Scientist: The binder covers a patch of strands and loops on a CHAP domain-containing protein from unclassified Snodgrassella, where aromatic rings lie beside prolines and polar side chains.

The target, possibly one domain of that protein, is: MFDDSIPDGNLNPKRNLLQFHNGSPTKPQVDDIIVLGWSKYGHVAIISKVTDNDIEIVQQNPGPTASSRATFPLIYKDGLWKIDSFRVLGYLRKR

The starting minibinder, 90 residues long, is: GLTIDVYHYVSLLDDGRLSVQVAVETEDEYGNYQFSQLAYYIDERDYRRDGDRFRFDLTVDVVFVDSNGNRIPITIDLEIDAVPGVEYPN

Predicted complex (target, then binder):
């Protein structure tokens, strides 16, 4: 799903989407697909909102008491944008 | 049965709250696999700090759907003792 060898802004050919590593100089934006590096399958969600300090995602399978939406802190430091959560590989974007 | 794996990751926000990410992986004996990632905020009044470690309780509710379509609720009570930016368990 996510290929560490693809430089930021370049095409991921398996997904036909531009790929950005977490910690990219390119800010995450609405409609990007966040990619999470969990063990058995890659896990993805859609970025639904972006501010300077956080992102909101929409998940496919939330539990009954959990929102389908979750908020992750977003950190800008030294010219780089980091989604501050575990195992965030990066984000994919339509060409 | 049902295998349940739970992970957590804590961030300290500029306003003093914690941002808590919880991931839950579930798999039954037939190989049915589910994944949930949940986010919580913990207000400063609800956690204790000791140096770089933060302690708080958190209850996580998820639902496992078995191969027959039955919805099985799972409640996980966590006593978290965490350093921000560190994945748990480690």
């Amino acid at each position: 799903m996510f290929d560490d060898s693809i430089p930021d802004g370049n095409l991921n050919p398996k997904r036909n989407l531009l790929q950005f590593h977490n910690g990219s100089p390119t800010k995450p934006q609405v409609d990007d697909i966040i990619v999470l590096g969990w063990s058995k399958y890659g896990h993805v969600a859609i970025i639904s909102k972006v501010t300077d300090n956080d992102i909101e995602i929409v998940q496919q399978n939330p539990g009954p008491t959990a929102s389908s939406r979750a908020t992750f802190p977003l950190i800008y430091k030294d010219g780089l944008w980091k989604i501050d959560s575990f195992r965030v590989l990066g984000y994919l974007r339509k060409r | 049965g049902l295998t349940i794996d739970v992970y957590h990751y804590v961030s300290l926000l500029d306003d003093g709250r914690l941002s808590v990410q919880v991931a839950v992986e579930t798999e039954d004996e037939y190989g049915n696999y589910q994944f949930s990632q949940l986010a919580y905020y913990i207000d400063e009044r609800d956690y204790r700090r000791d140096g770089d470690r933060f302690r708080f309780d958190l209850t996580v509710d998820v639902v496992f759907v078995d191969s027959n379509g039955n919805r099985i609720p799972i409640t996980i009570d966590l006593e978290i003792d965490a350093v921000p930016g560190v994945e748990y368990p480690n």

Colleague: The binder's first three strands do most of the covering, reaching target Trp38, His43, Thr71 to Pro73, and Asp84 to Phe86. All structures and outcomes here are computed predictions, plausible but untested by experiment. Each step alters the incumbent, the best design so far.

Scientist: What happens with glutamine 21 to lysine and glutamate 25 to isoleucine, in the binder's second strand?

Colleague: A large predicted loss, so the starting design stays. Gln21 hydrogen-bonds to the backbone of target Thr71 and lies against Phe72 and Phe86, while Glu25 only grazes the target. The variant cannot be placed reliably, leaving the cause unclear.

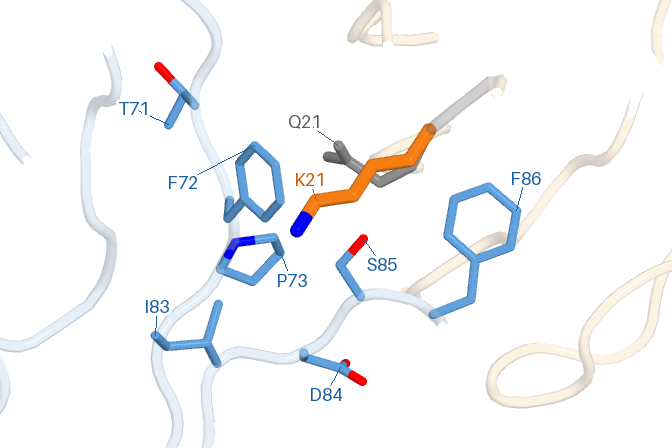
Glutamine 21 to lysine, overlaid on the earlier pose near target Thr71, Phe72 and Phe86, with the old side chain gray, the new orange and the target blue. Here and below, any dashes link polar atoms that lie close in one sampled model; the text counts only contacts that most of the models share.

Scientist: And serine 11 to glutamate with phenylalanine 35 to proline?

Colleague: The pair is predicted to be strongly deleterious, with no dependable pose. In the incumbent, Ser11 hydrogen-bonds to target Asp84, and Phe35 meets target Trp38 and His43. Glutamate may repel the aspartate, and proline may disrupt the third strand.

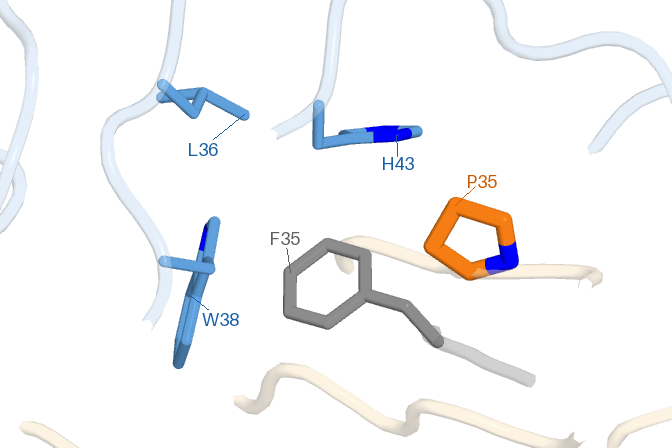
Phenylalanine 35 to proline, beside target Trp38 and His43.

Scientist: What about glutamine 37 to leucine, in that third strand?

Colleague: It is predicted to improve binding and becomes the incumbent. The side chain trades hydrogen bonds with target Trp38 and Ser85 for packing against His43 and Phe86, while the backbone bond to target Gln59 persists. These aromatic surroundings seem to prefer a nonpolar partner.

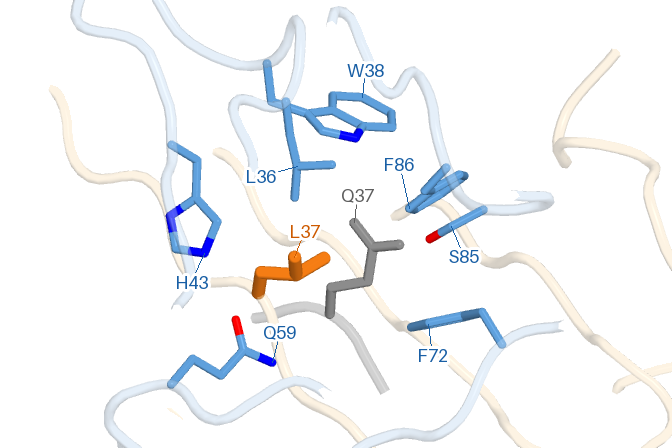
Glutamine 37 to leucine, among target Trp38, His43 and Phe86.

Scientist: Leucine 13 to methionine, with glutamate 27 to arginine?

Colleague: Predicted to be neutral, so neither is kept. The pose shifts and position 13 loses touch with target Thr71. Position 27 has no lasting partner with either charge.

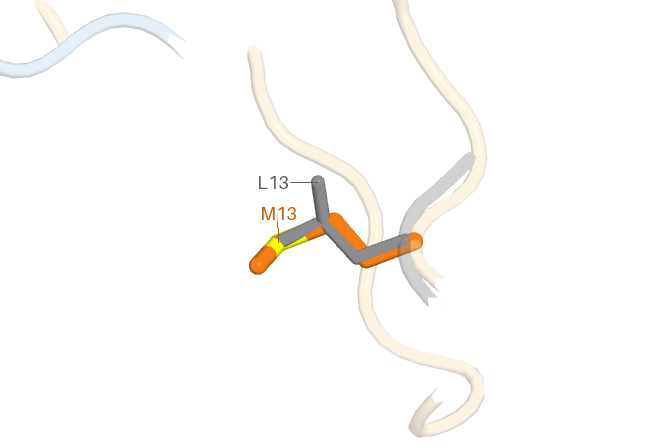
Leucine 13 to methionine, with the old binder overlaid on the new pose.

Scientist: How about tyrosine 9 to leucine and leucine 37 to glutamine?

Colleague: That badly underperforms in silico, without a trustworthy pose. It undoes the earlier gain and removes the first-strand tyrosine that hydrogen-bonds to target Asp84 and covers Ser85 and Phe86. Both swaps may contribute.

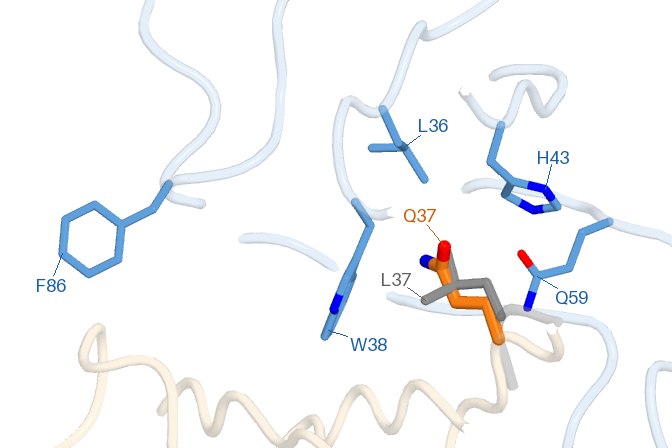
Leucine 37 to glutamine, near target His43 and Phe86.

Scientist: Leucine 38 to threonine alone?

Colleague: No appreciable change is predicted, and the incumbent stands. Leucine rests against target Ala66, whereas threonine skims Ala70. The binder shifts, and new contacts, including a salt bridge from its Glu27 to target Lys40, may compensate.

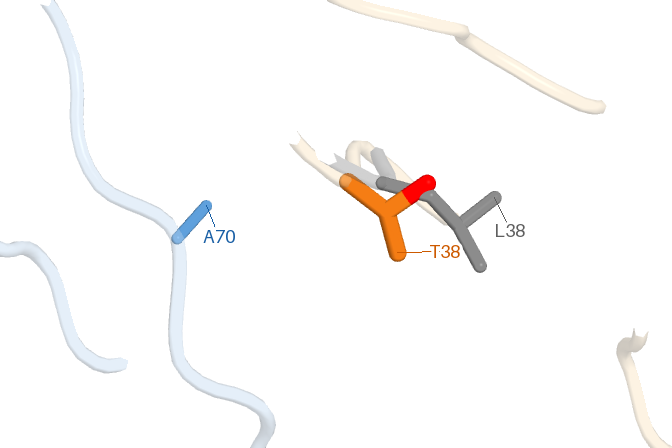
Leucine 38 to threonine near target Ala70, with the old binder overlaid on the new pose.

Scientist: What do leucine 37 to phenylalanine and alanine 39 to serine do?

Colleague: They bring a predicted gain, and both are carried forward. In a shifted pose, Phe37 leaves target His43 and sits among Trp38, Phe72 and Phe86. Binder position 39 exchanges a backbone bond with target Ser67 for contact with Ala70 and Thr71, including a hydrogen bond to the latter's backbone. Either swap could be responsible.

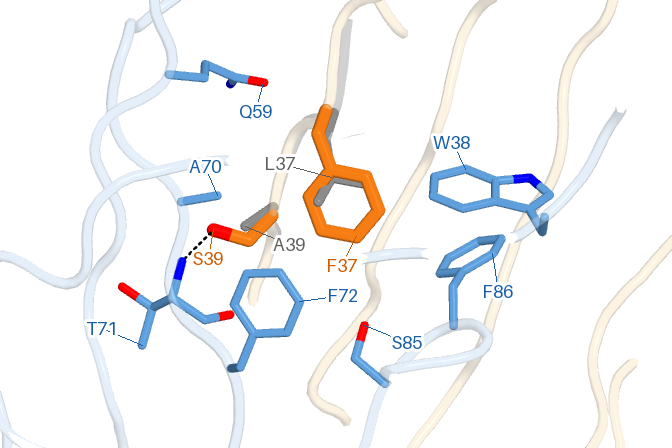
Leucine 37 to phenylalanine and alanine 39 to serine near target Trp38, Thr71 and Phe72, with the old binder overlaid on the new pose.

Scientist: Then tyrosine 9 to phenylalanine with phenylalanine 37 to alanine?

Colleague: This variant is predicted to bind more weakly. Phe9 preserves the packing but lacks the hydroxyl that bonds to target Asp84. Ala37 keeps its backbone bond yet falls short of the target's rings.

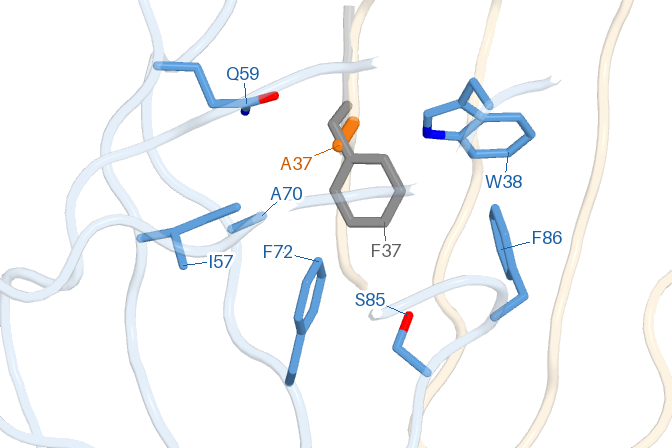
Phenylalanine 37 to alanine, facing target Trp38, Phe72 and Phe86.

Scientist: Serine 36 to asparagine and serine 39 to asparagine?

Colleague: A large loss is predicted. Position 36 makes only glancing contact either way. Asn39 still meets target Ala70 but loses the bond to Thr71, perhaps because its longer amide cannot reproduce serine's geometry.

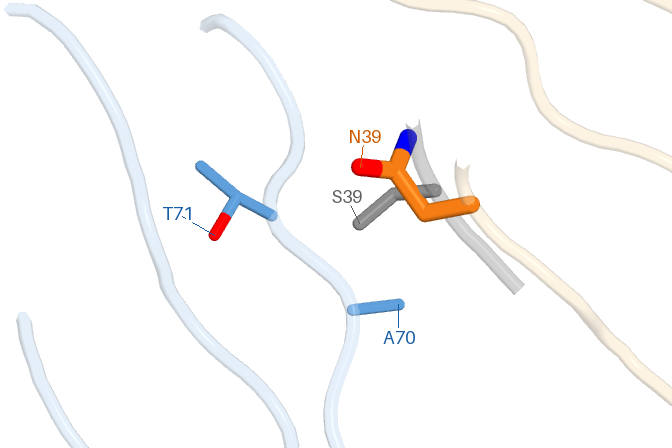
Serine 39 to asparagine, beside target Ala70 and Thr71.

Scientist: What of phenylalanine 37 to leucine with aspartate 61 to glutamate?

Colleague: It outperforms the incumbent in silico and replaces it. Leu37 keeps target Phe72 and Phe86 but releases Trp38, and binder Ala23 regains target Phe86. Position 61, in the fifth strand, has no persistent contact before or after. Leucine may fit more comfortably, but the contacts do not clearly explain the gain.

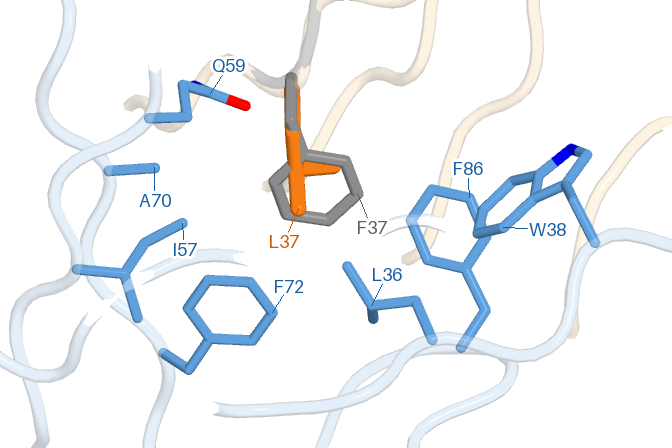
Phenylalanine 37 to leucine, among target Trp38, Phe72 and Phe86.

Scientist: Serine 11 to methionine, plus valine 65 to tyrosine?

Colleague: Those are predicted to impair binding severely. Met11 touches target Pro73 and Asp84 without serine's hydrogen bond. Tyr65 settles against target Pro64, which binder Arg71 loses, and binder Gln21 loses its bond to target Thr71. The added bulk apparently cannot replace these interactions.

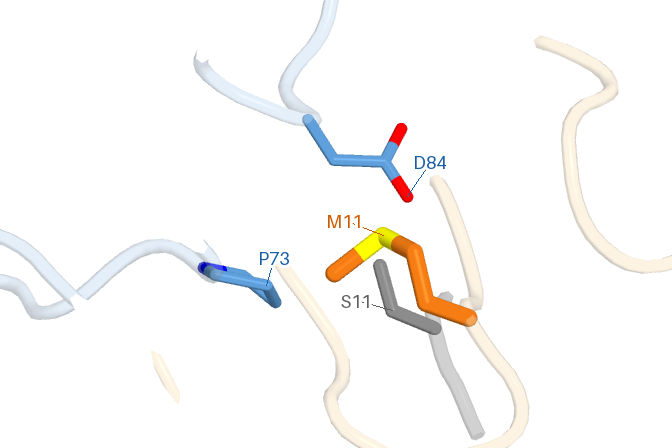
Serine 11 to methionine, near target Pro73 and Asp84.

Scientist: How do leucine 37 to tyrosine and tyrosine 41 to methionine fare?

Colleague: The step is predicted to be deleterious. Tyr37 adds contact with target Leu36 and Trp38 and hydrogen-bonds to Ser85 and the Phe86 backbone. However, binder Gln21 loses target Phe86, and position 41 gives up its faint contacts. Crowding is possible, and extra contacts evidently guarantee nothing.

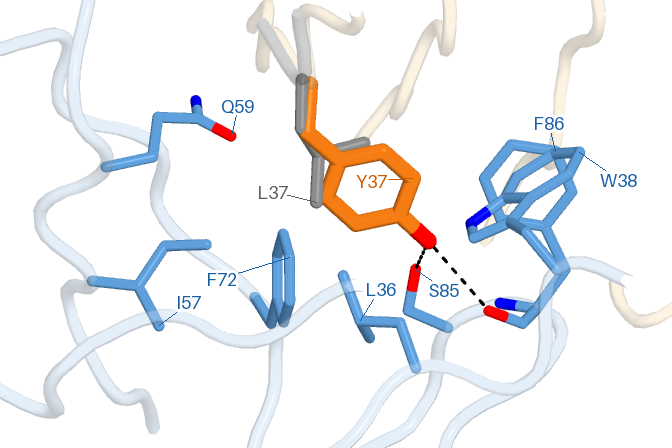
Leucine 37 to tyrosine, among target Trp38, Ser85 and Phe86.

Scientist: Leucine 13 to phenylalanine and glutamate 25 to aspartate?

Colleague: A predicted loss. Position 13 meets target Pro73 either way, but Asp25 no longer lies against target Trp38, probably because it is shorter. Binder Tyr7 also loses target Phe86, so the cost may be distributed.

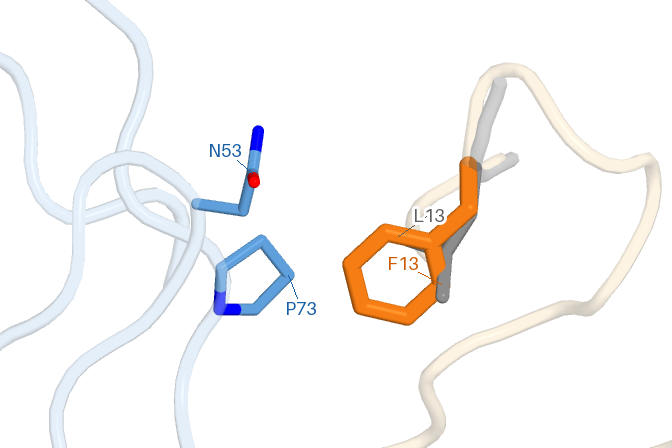
Leucine 13 to phenylalanine, near target Asn53 and Pro73.

Scientist: And valine 22 to glutamate with glutamate 87 to phenylalanine?

Colleague: They underperform in silico. In a binder loop, Phe87 gains target Trp38 but forfeits the salt bridge to Arg87. Glu22 loses valine's light touch on target Phe86 and may suit a strand less well.

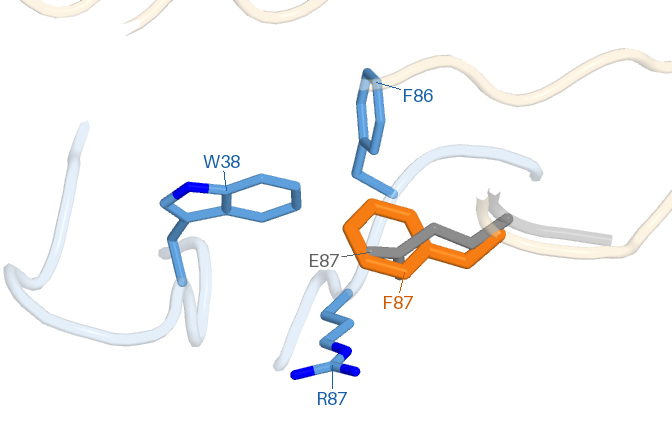
Glutamate 87 to phenylalanine, beside target Trp38, Phe86 and Arg87.

Scientist: Phenylalanine 35 to leucine, with tyrosine 41 to tryptophan?

Colleague: The prediction is neutral, and neither is retained. Leu35 still reaches target Trp38 and His43, suggesting a ring is optional there. Trp41 leans more fully on target Thr71, perhaps offsetting binder Leu37's lost contact with target Phe72 and Phe86.

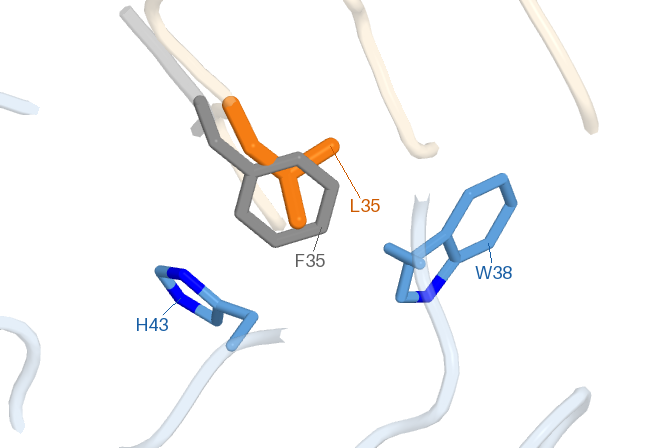
Phenylalanine 35 to leucine, against target Trp38 and His43.

Scientist: What follows from serine 19 to lysine and serine 39 to threonine?

Colleague: Much weaker predicted binding. Position 19 leaves target Pro73 to bond with the Thr71 backbone, while binder residues 21 and 39 both lose their bonds there. Lysine may displace them, or threonine's extra methyl may fit poorly.

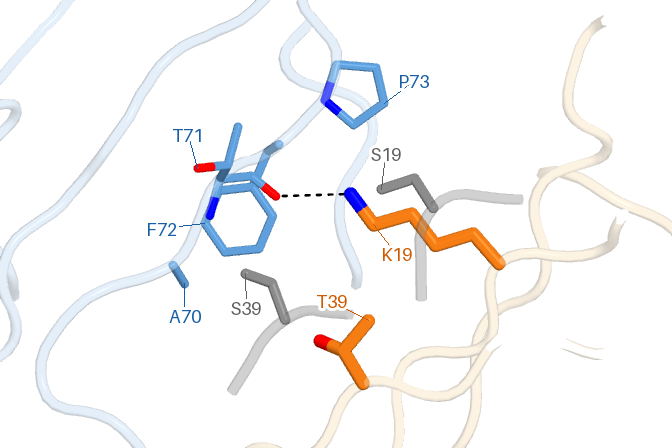
Serine 19 to lysine and serine 39 to threonine, along target Ala70 to Pro73.

Scientist: Glutamine 21 to arginine, with leucine 37 to methionine?

Colleague: The pair is predicted to be beneficial and becomes the incumbent. Arg21 gives up the bond to target Thr71, keeps one to Ser85, and adds Pro73 contact and a bond to the Asp84 backbone. Met37 reaches target Trp38 as well as Phe72 and Phe86. Long, flexible side chains may suit this area, though neither swap is isolated.

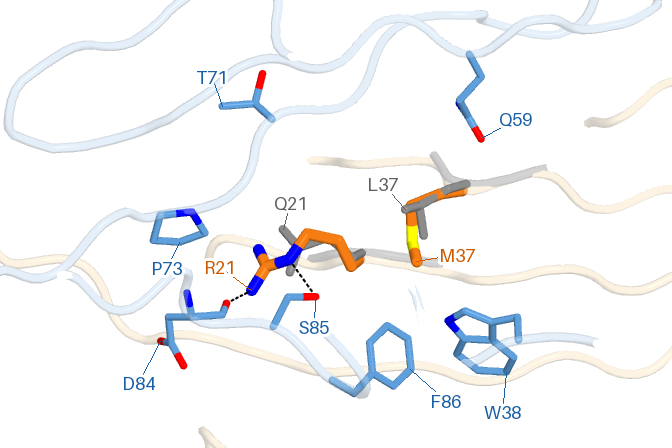
Glutamine 21 to arginine and leucine 37 to methionine, near target Trp38, Asp84 and Phe86.

Scientist: Glutamine 34 to valine by itself?

Colleague: A large predicted loss, with no credible placement on the target. Gln34, in the third strand, lies against target Pro62. Short, branched valine may miss it, but that contact hardly explains so large an effect.

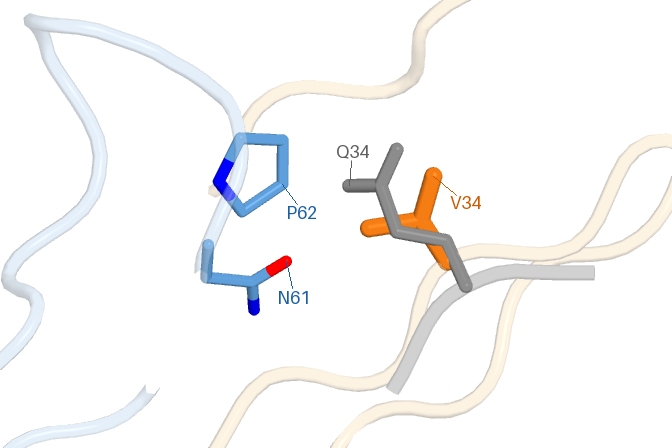
Glutamine 34 to valine, overlaid on the earlier pose near target Asn61 and Pro62.

Scientist: And serine 11 to glutamate with arginine 21 to glutamine?

Colleague: That is predicted to impair binding. Glu11 replaces serine's hydrogen bonds to target Asp84 with a nearby negative charge, which probably repels it. Gln21 still bonds to target Ser85 but lacks arginine's contacts with Pro73, Asp84 and Phe86.

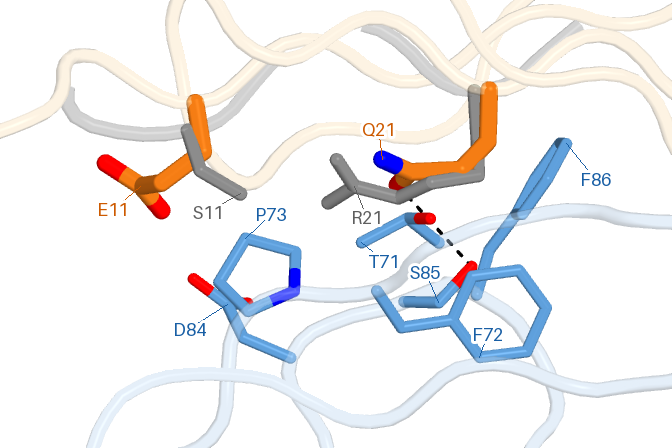
Serine 11 to glutamate and arginine 21 to glutamine, near target Pro73, Asp84 and Ser85.

Scientist: Which design is best overall?

Colleague: The one carrying glutamine 21 to arginine, glutamine 37 to methionine, alanine 39 to serine and aspartate 61 to glutamate. It far outperforms the start in silico, with a confidently modelled interface.

Its sequence is: GLTIDVYHYVSLLDDGRLSVRVAVETEDEYGNYQFSMLSYYIDERDYRRDGDRFRFDLTVEVVFVDSNGNRIPITIDLEIDAVPGVEYPN

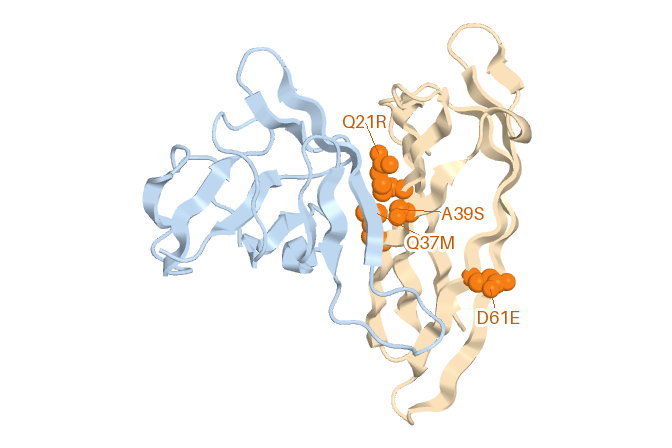
The final complex, with the target pale blue, the binder pale orange and side chains that differ from the start as orange spheres.

Scientist: So what does this target want from a binder?

Colleague: The predictions favor a medium-sized nonpolar side chain, methionine or leucine, at binder position 37, facing target Trp38, Phe72 and Phe86, with another hydrophobic residue at binder position 35. Around them, they favor hydrogen bonds from binder Tyr9, Ser11 and Arg21 to target Asp84, and from binder Ser39 to the backbone of target Thr71. They also favor keeping Gln34 against target Pro62 and Glu87 paired with target Arg87.

Most swaps come in pairs, so individual preferences are tentative. Still, the predictions argue against giving the binder acidic or bulky residues at 11, valine at 34, proline at 35, tiny or polar residues at 37, or anything larger than serine at 39.